A thioredoxin poses an awkward problem of recognition. Around its redox-active cysteines, greasy side chains lie close to charged groups and exposed backbone, so a partner must cover nonpolar surface while compensating polar groups for the water they lose. Here the target is a thioredoxin from Bacteroidales and the binder is a nanobody. Every structure and every verdict on binding comes from computation, not measurement.

The target sequence is: MVAADASAPLGKGLVKNGLPVIVDFSAEWCPPCRKLKPIFTELKGVYAGKVDFVTVNVDSMPELSQDFRVESIPALIYLNAEGEEIYRSVGFQTGEQIKSDISKYFSK

The starting nanobody is: EVQLQASGGGLVQAGGSLRLSCAASRSIADLYPFGWYRQAPGKQRELVASIFDDGRTNYPDSVKGRFAISRDNAENTVYLQMNSLKPEDTAVYYCNTFDFDMRMFWGQGTQVTVSS

In silico complex, binder last:
Amino acid sequence: MVAADASAPLGKGLVKNGLPVIVDFSAEWCPPCRKLKPIFTELKGVYAGKVDFVTVNVDSMPELSQDFRVESIPALIYLNAEGEEIYRSVGFQTGEQIKSDISKYFSK
Amino acid sequence: EVQLQASGGGLVQAGGSLRLSCAASRSIADLYPFGWYRQAPGKQRELVASIFDDGRTNYPDSVKGRFAISRDNAENTVYLQMNSLKPEDTAVYYCNTFDFDMRMFWGQGTQVTVSS
């Protein structure tokens, strides 16, 4: 369906404070999601004021995961400050991988 | 790469029962939780039952004691037994599951309509 309003990016409601956002689509029972959780918590501190980090539970918010066409978890979706998806990664990622992706996709 | 087929919906009077089936296109022995969700017109999709590979189940209070999810690995099927149905249970019901790689798969919906 569709027809999401083309004038508003899908992720606009997830952007607060005018910062780019990394959205972690996750579930509490999910083993690789649980491995990612402490990494995400650390990076929230490292990037405070520069990048926002948001976790979406696919069990409680199934429509949001469908809207973003999340097919596997964990999924990290990189939104610019306008709420537009510019990159995603699927599966467990190390803190170094996420820092590298932030530098590559959120710099400049 | 799992295809799920939800079936068993229909029209039933309040107080009645229906049994929904979620048939998988392959073995479900290594699939993680199955979930049954429902979505009424104008409302958000909500989880109504889940079952894990070890048989653990979860239900929201709105259906607890009335709905029962079960898993039959030999038949590659997950069931939702819905008893004491109420008009508020009217919705399209969907099933989903995750594979070992945490890929998420949804079935098409089956309509349940409960009349007074």
């Amino acid at each position: 369906m569709v027809a999401a309003d083309a004038s508003a990016p899908l992720g606009k409601g997830l952007v607060k404070n005018g910062l780019p956002v990394i959205v972690d689509f996750s579930a509490e029972w999910c083993p690789p999601c649980r491995k990612l959780k402490p990494i995400f918590t650390e990076l929230k501190g490292v990037y405070a004021g520069k990048v926002d980090f948001v976790t979406v539970n696919v069990d409680s918010m199934p429509e949001l995961s469908q809207d973003f066409r999340v097919e596997s978890i964990p999924a990290l979706i990189y939104l610019n400050a306008e709420g537009e998806e510019i990159y995603r990664s699927v599966g467990f990622q190390t803190g170094e991988q996420i820092k590298s992706d932030i530098s590559k996709y959120f710099s400049k | 790469e799992v295809q799920l087929q939800a079936s068993g919906g229909g029209l039933v009077q309040a107080g009645g029962s229906l049994r929904l089936s979620c048939a998988a296109s392959r073995s479900i022995a290594d699939l993680y939780p199955f979930g049954w969700y429902r979505q009424a017109p104008g409302k958000q999709r909500e989880l109504v039952a889940s079952i894990f590979d070890d048989g653990r189940t979860n239900y929201p209070d709105s259906v607890k004691g009335r709905f029962a999810i079960s898993r039959d690995n030999a038949e590659n099927t997950v069931y939702l037994q819905m008893n004491s149905l109420k008009p508020e249970d009217t919705a399209v019901y969907y099933c989903n599951t995750f594979d070992f790689d945490m890929r998420m798969f949804w079935g098409q919906g089956t309509q349940v309509t409960v009349s007074s």

Residues are numbered sequentially along each chain, without an antibody numbering scheme, and replacements are always in the binder. The starting design, which has no reliable modelled position on the target, serves initially as the best design so far.

For the first candidate, F98H with M102I, the predicted strength of binding shrinks. Both replacements lie in CDR3, where a phenyl ring becomes a more polar imidazole and a flexible methionine becomes branched. Neither design docks convincingly, so contacts cannot explain the difference.

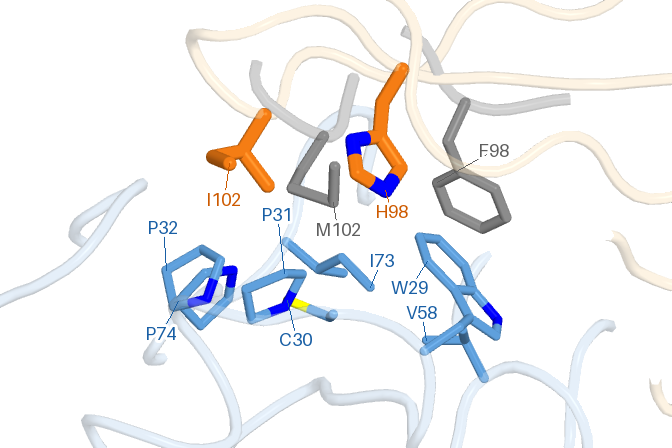
F98H and M102I near target Trp29, Cys30, Pro31, Pro32 and Ile73, with old side chains gray, new ones orange and target residues blue. Dashes in these pictures mark polar contacts in a single prediction; the text counts only contacts that most of the models share.

Pairing P33Y in CDR1 with F98L in CDR3 likely disfavors complex formation. One loop gains an aromatic ring and the other loses one, but the placement remains uncertain and the cause unknown.

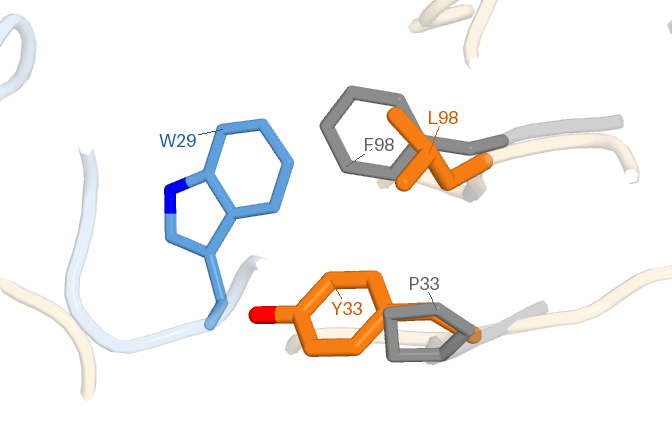
P33Y and F98L near target Trp29, with the old binder laid onto the new pose.

The P33F, F98Y candidate looks like a step backward in the prediction. Having aromatic rings at both positions does not settle the binder onto the target, and the starting design stays.

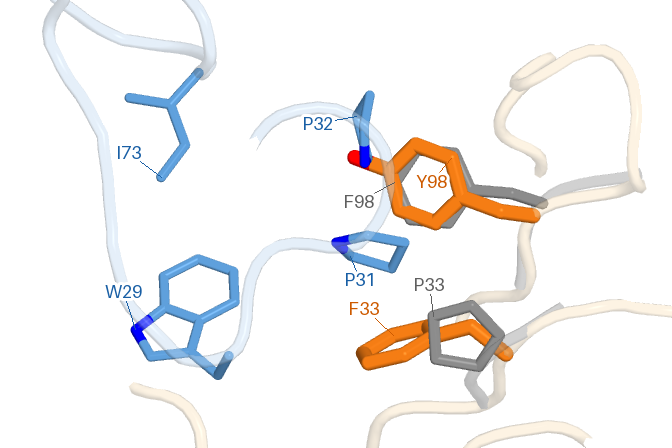
P33F and F98Y near target Trp29, Pro31, Pro32 and Ile73, with the old binder laid onto the new pose.

Consider P33L with M102K, which tends to worsen modelled binding. Leucine frees the CDR1 backbone from the proline ring and lysine adds a charge to CDR3, but there is still no trustworthy interface against which to judge either.

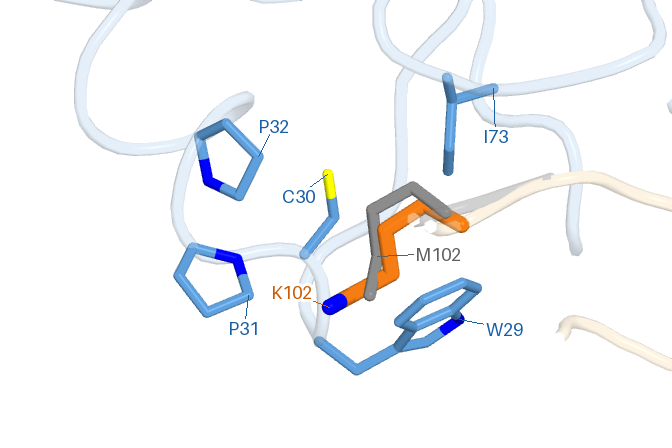
M102K near target Trp29, Cys30, Pro31, Pro32 and Ile73.

Together, Y32L in CDR1 and D101F in CDR3 render the binder stickier toward the target in the model. A credible complex appears, in which the new Leu32 grazes target Trp29 and the new Phe101 brushes target Ser72. Such light contacts hardly explain the gain. The firmer ones come from unchanged binder residues: Pro33 rests on target Trp29, Phe98 on Trp29 and Ile73, and Met104 on Val70. This candidate becomes the best design so far.

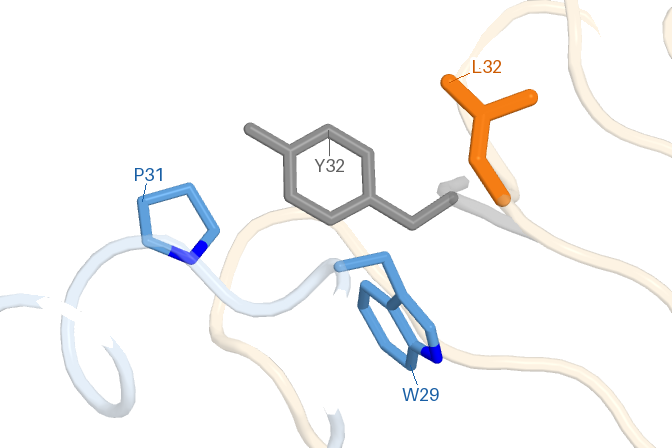
Y32L near target Trp29 and Pro31.

For the F98V, M104I candidate, the computed strength of binding shrinks sharply. In CDR3, Phe98 had covered target Trp29 and Ile73, while Met104 lay against target Val70 and formed a main-chain hydrogen bond with Glu71. With the replacements, no reliable arrangement survives. Both new side chains branch close to the backbone and may lack the necessary reach, though their effects cannot be separated.

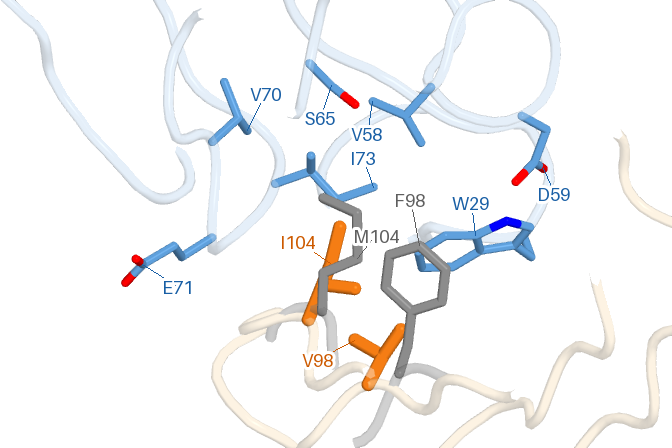
F98V and M104I near target Trp29, Val58, Val70, Glu71 and Ile73.

The pair L32W and F98W likely leaves complex formation about unaffected. Binder Trp32 only grazes target Trp29, as leucine did. Binder Trp98 keeps the contacts with target Trp29 and Ile73 and extends to Val58. Elsewhere, framework Tyr37 gains a hydrogen bond to target Asp59, but binder Met104 comes away from target Val70. The larger rings seem to be accommodated, with gains and losses perhaps cancelling, and they are not carried forward.

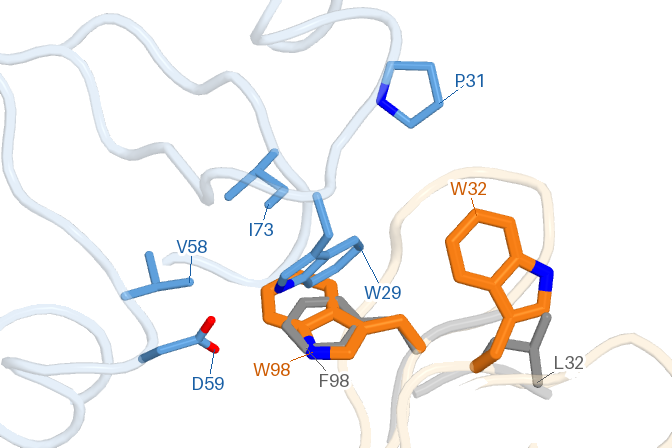
L32W and F98W near target Trp29, Pro31, Val58, Asp59 and Ile73.

The L32P, P33V candidate looks like a setback for predicted binding. Binder Leu32 had touched target Trp29 lightly and Pro33 had lain against it, but the new model has no dependable placement. Shifting the proline by one position may bend CDR1 away from the indole.

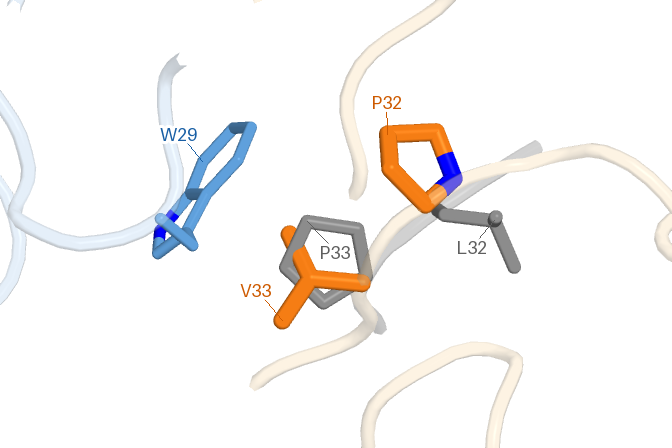
L32P and P33V near target Trp29.

Consider P33R with M104Q, which improves modelled binding greatly. Binder Arg33 lies against target Trp29, as proline did, and adds a salt bridge to Asp59. Arginine suits such a spot because its long, flat-ended side chain can cover a ring while presenting a positive charge. Binder Gln104 keeps the main-chain bond to target Glu71 and trades methionine's nonpolar contact for hydrogen bonds to Ser65 and the backbone of Val70.

Framework Tyr37 and Leu47 also engage target Asp59, the former through a hydrogen bond, while binder Met102 loses contact with target Trp29. Better pairing of polar groups plausibly drives the gain, but neither replacement can claim it alone. Both are carried forward in the new best design so far.

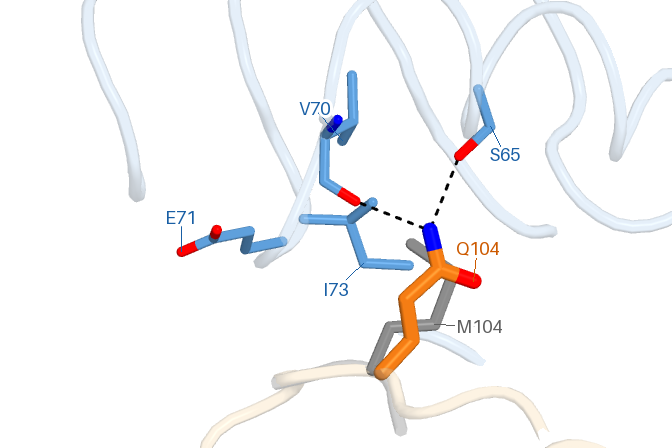
M104Q near target Ser65, Val70, Glu71 and Ile73.

In the model, M102K with Q104Y renders the binder far less sticky. Binder Met102 had nestled among target Cys30, Pro31, Pro32 and Ile73, with a main-chain hydrogen bond to Ile73. Lysine would bring a charge into that nonpolar patch, and tyrosine cannot reproduce the amide bonds of Gln104. Either could explain why the complex is no longer well defined.

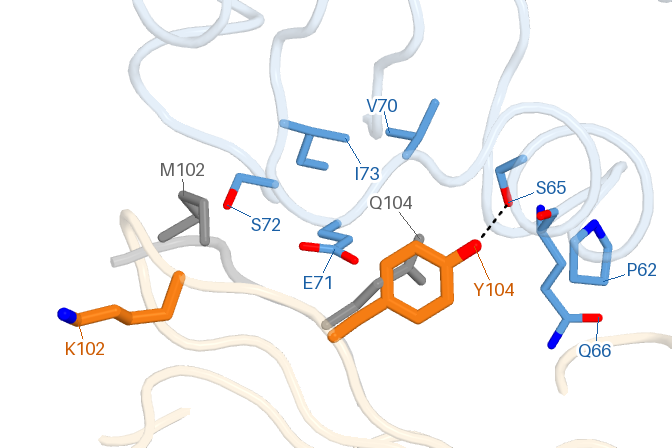
M102K and Q104Y near target Ser65, Gln66, Val70, Glu71, Ser72 and Ile73.

For the R33Y, F52W candidate, the expected strength of binding falls steeply. Binder Arg33 and Phe52, the latter in CDR2, had both pressed on target Trp29, and now the docking is unreliable. Tyrosine cannot form the salt bridge with target Asp59, and the larger ring at 52 may crowd the indole.

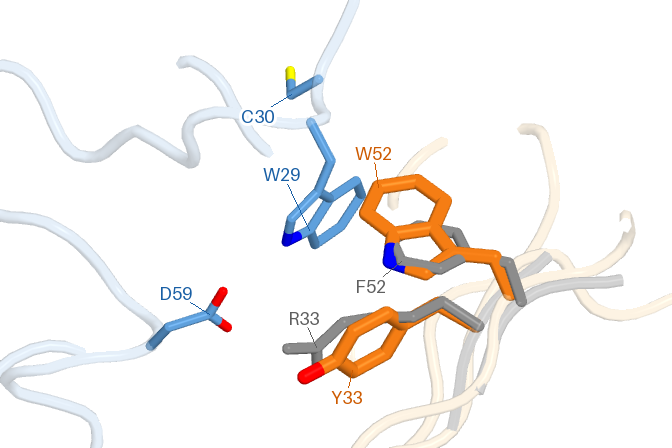
R33Y and F52W near target Trp29, Cys30 and Asp59, with the variant laid onto the earlier design's pose.

Combining R33F with R103K likely disfavors complex formation strongly, and no credible placement remains. In CDR3, Arg103 had only skimmed target Glu71 and Ser72, and lysine preserves its charge. Suspicion therefore falls mainly on position 33, where phenylalanine might cover target Trp29 but offers nothing to Asp59.

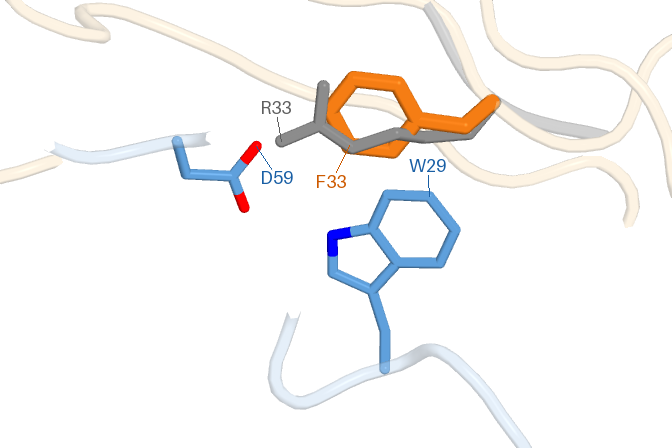
R33F near target Trp29 and Asp59, with the variant laid onto the earlier design's pose.

The M102L, Q104E candidate looks like a long step backward in the prediction. Although both replacements seem conservative, the binder loses its defined position. Leucine may fit against the target's cysteine and prolines less well than pliable methionine. Glutamate cannot donate a side-chain hydrogen bond to the backbone of target Val70, and it brings negative charge near Glu71.

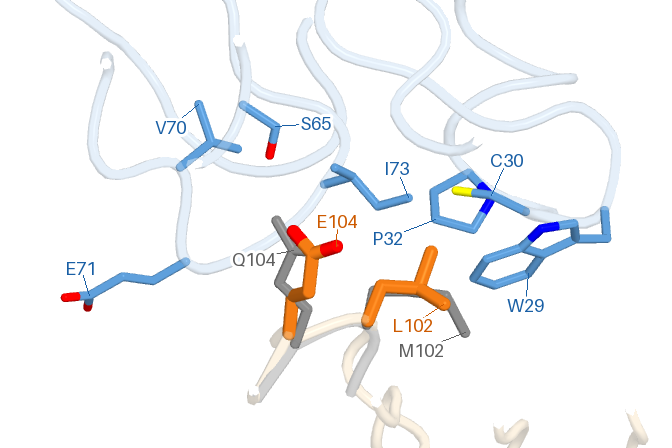
M102L and Q104E near target Trp29, Cys30, Pro32, Ser65, Val70, Glu71 and Ile73, with the variant laid onto the earlier design's pose.

Consider M102Q with Q104N, which worsens computed binding severely and leaves the docking uncertain. Glutamine is about as long as methionine but offers a polar tip to the target's nonpolar patch. Asparagine keeps the amide at 104 but is one carbon shorter, perhaps too short to reach target Ser65 and Val70.

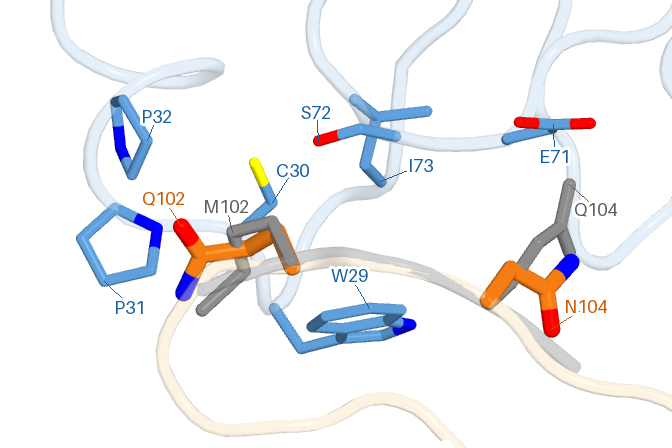
M102Q and Q104N near target Cys30, Pro31, Pro32, Glu71, Ser72 and Ile73.

Restoring two starting residues, L32Y with F101D, renders the binder stickier in the model. Binder Leu32 by now lies against target Trp29, and tyrosine does the same, while neither residue at 101 holds a steady contact. The contacts thus leave the gain unexplained, although an aromatic ring may suit the indole and aspartate may suit a position facing water. The opposite replacements helped earlier, so their value evidently depends on the rest of the binder. This candidate becomes the best design so far.

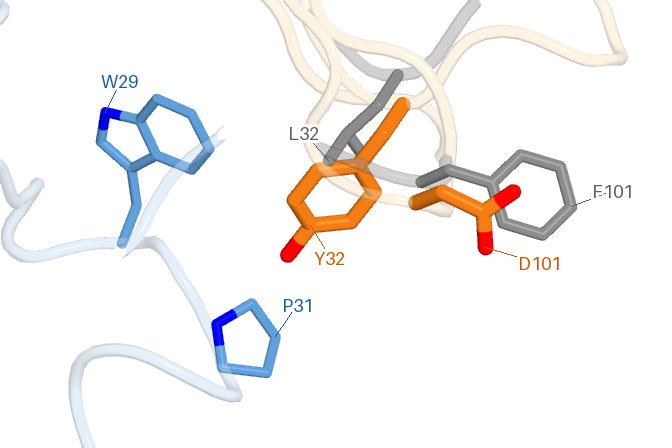
L32Y and F101D near target Trp29 and Pro31.

For the Y32S, R33I candidate, the predicted strength of binding drops greatly. Both old CDR1 side chains had lain on target Trp29, and the new model has no secure placement. Serine offers little surface to the indole, and isoleucine cannot pair with target Asp59.

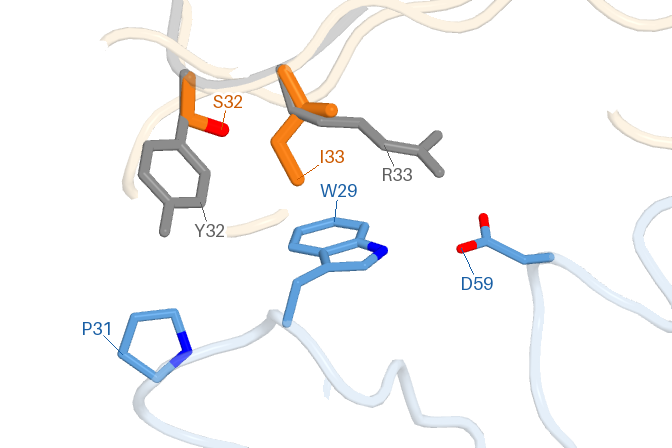
Y32S and R33I near target Trp29, Pro31 and Asp59, with the variant laid onto the earlier design's pose.

F52Y with Q104H likely disfavors complex formation by a wide margin, and the docking becomes doubtful. Tyrosine adds a hydroxyl to a binder ring that had rested on target Trp29. Histidine can donate a hydrogen bond, but its rigid ring may miss the backbone of target Val70 that glutamine reached. Either change could be responsible.

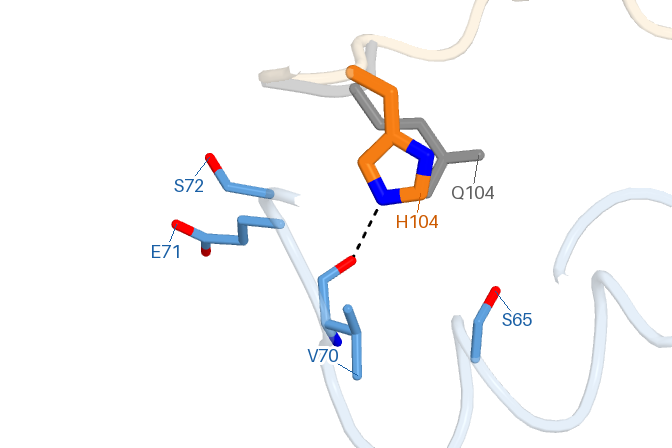
Q104H near target Ser65, Val70, Glu71 and Ser72.

The R33P, R103K candidate looks like a major retreat in predicted binding, with no dependable complex. Proline touched target Trp29 in an earlier design but cannot supply the salt bridge to Asp59. That loss seems more serious than disturbing the faint contacts of binder Arg103 with target Glu71 and Ser72, though R103K is never tried alone.

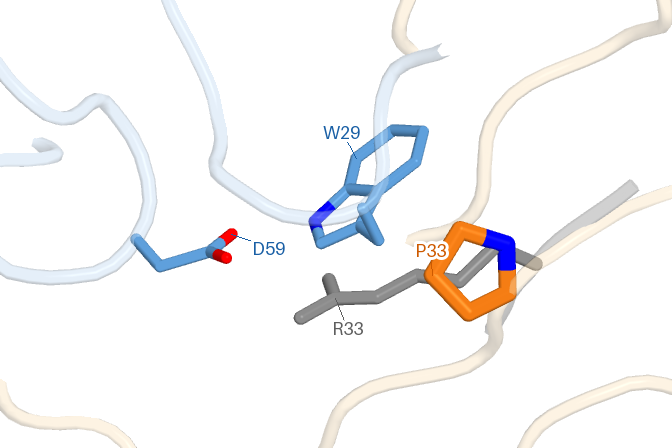
R33P near target Trp29 and Asp59.

The best design overall is the one produced by L32Y and F101D. It differs from the start only by P33R and M104Q, yet it has a well-defined modelled interface and far better predicted binding.

Its sequence is: EVQLQASGGGLVQAGGSLRLSCAASRSIADLYRFGWYRQAPGKQRELVASIFDDGRTNYPDSVKGRFAISRDNAENTVYLQMNSLKPEDTAVYYCNTFDFDMRQFWGQGTQVTVSS

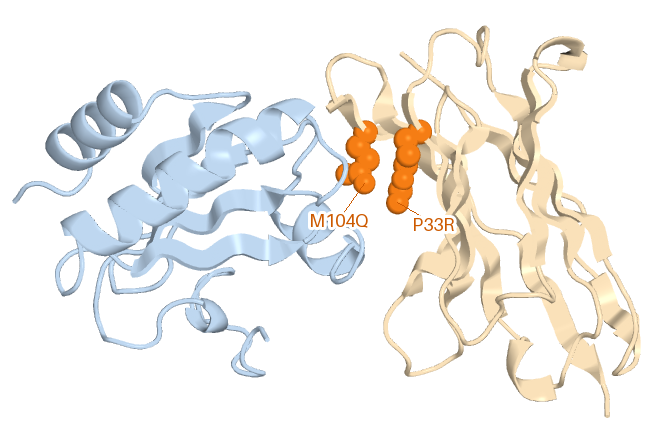
The whole final complex, with the target pale blue, the binder pale orange and the side chains that differ from the start as orange spheres.

For this target, the predictions favor a binder that surrounds Trp29 while satisfying the polar groups nearby. Binder Tyr32, Phe52 and Phe98 supply aromatic surface for that indole, and Arg33 both covers it and pairs with target Asp59. In CDR3, they favor a flexible, nonpolar methionine at 102 against target Cys30, Pro31, Pro32 and Ile73, and a long, neutral glutamine at 104 to bond with the backbone of Val70. The main chain at these two positions bonds to target Ile73 and Glu71, respectively.

The framework contributes too, although no replacement tests it. Binder Tyr37 and Leu47 meet target Asp59, while Tyr37, Gln39, Arg45 and Trp106 together cover the helical stretch bearing target Pro62, Glu63 and Gln66.

The predictions argue against giving up the positive charge at 33, shrinking the ring at 98, putting polar or branched residues at 102, or making 104 shorter, acidic or aromatic. Extra bulk at 32 and 98 brings no evident gain. Because replacements come in pairs, each of these preferences remains an inference.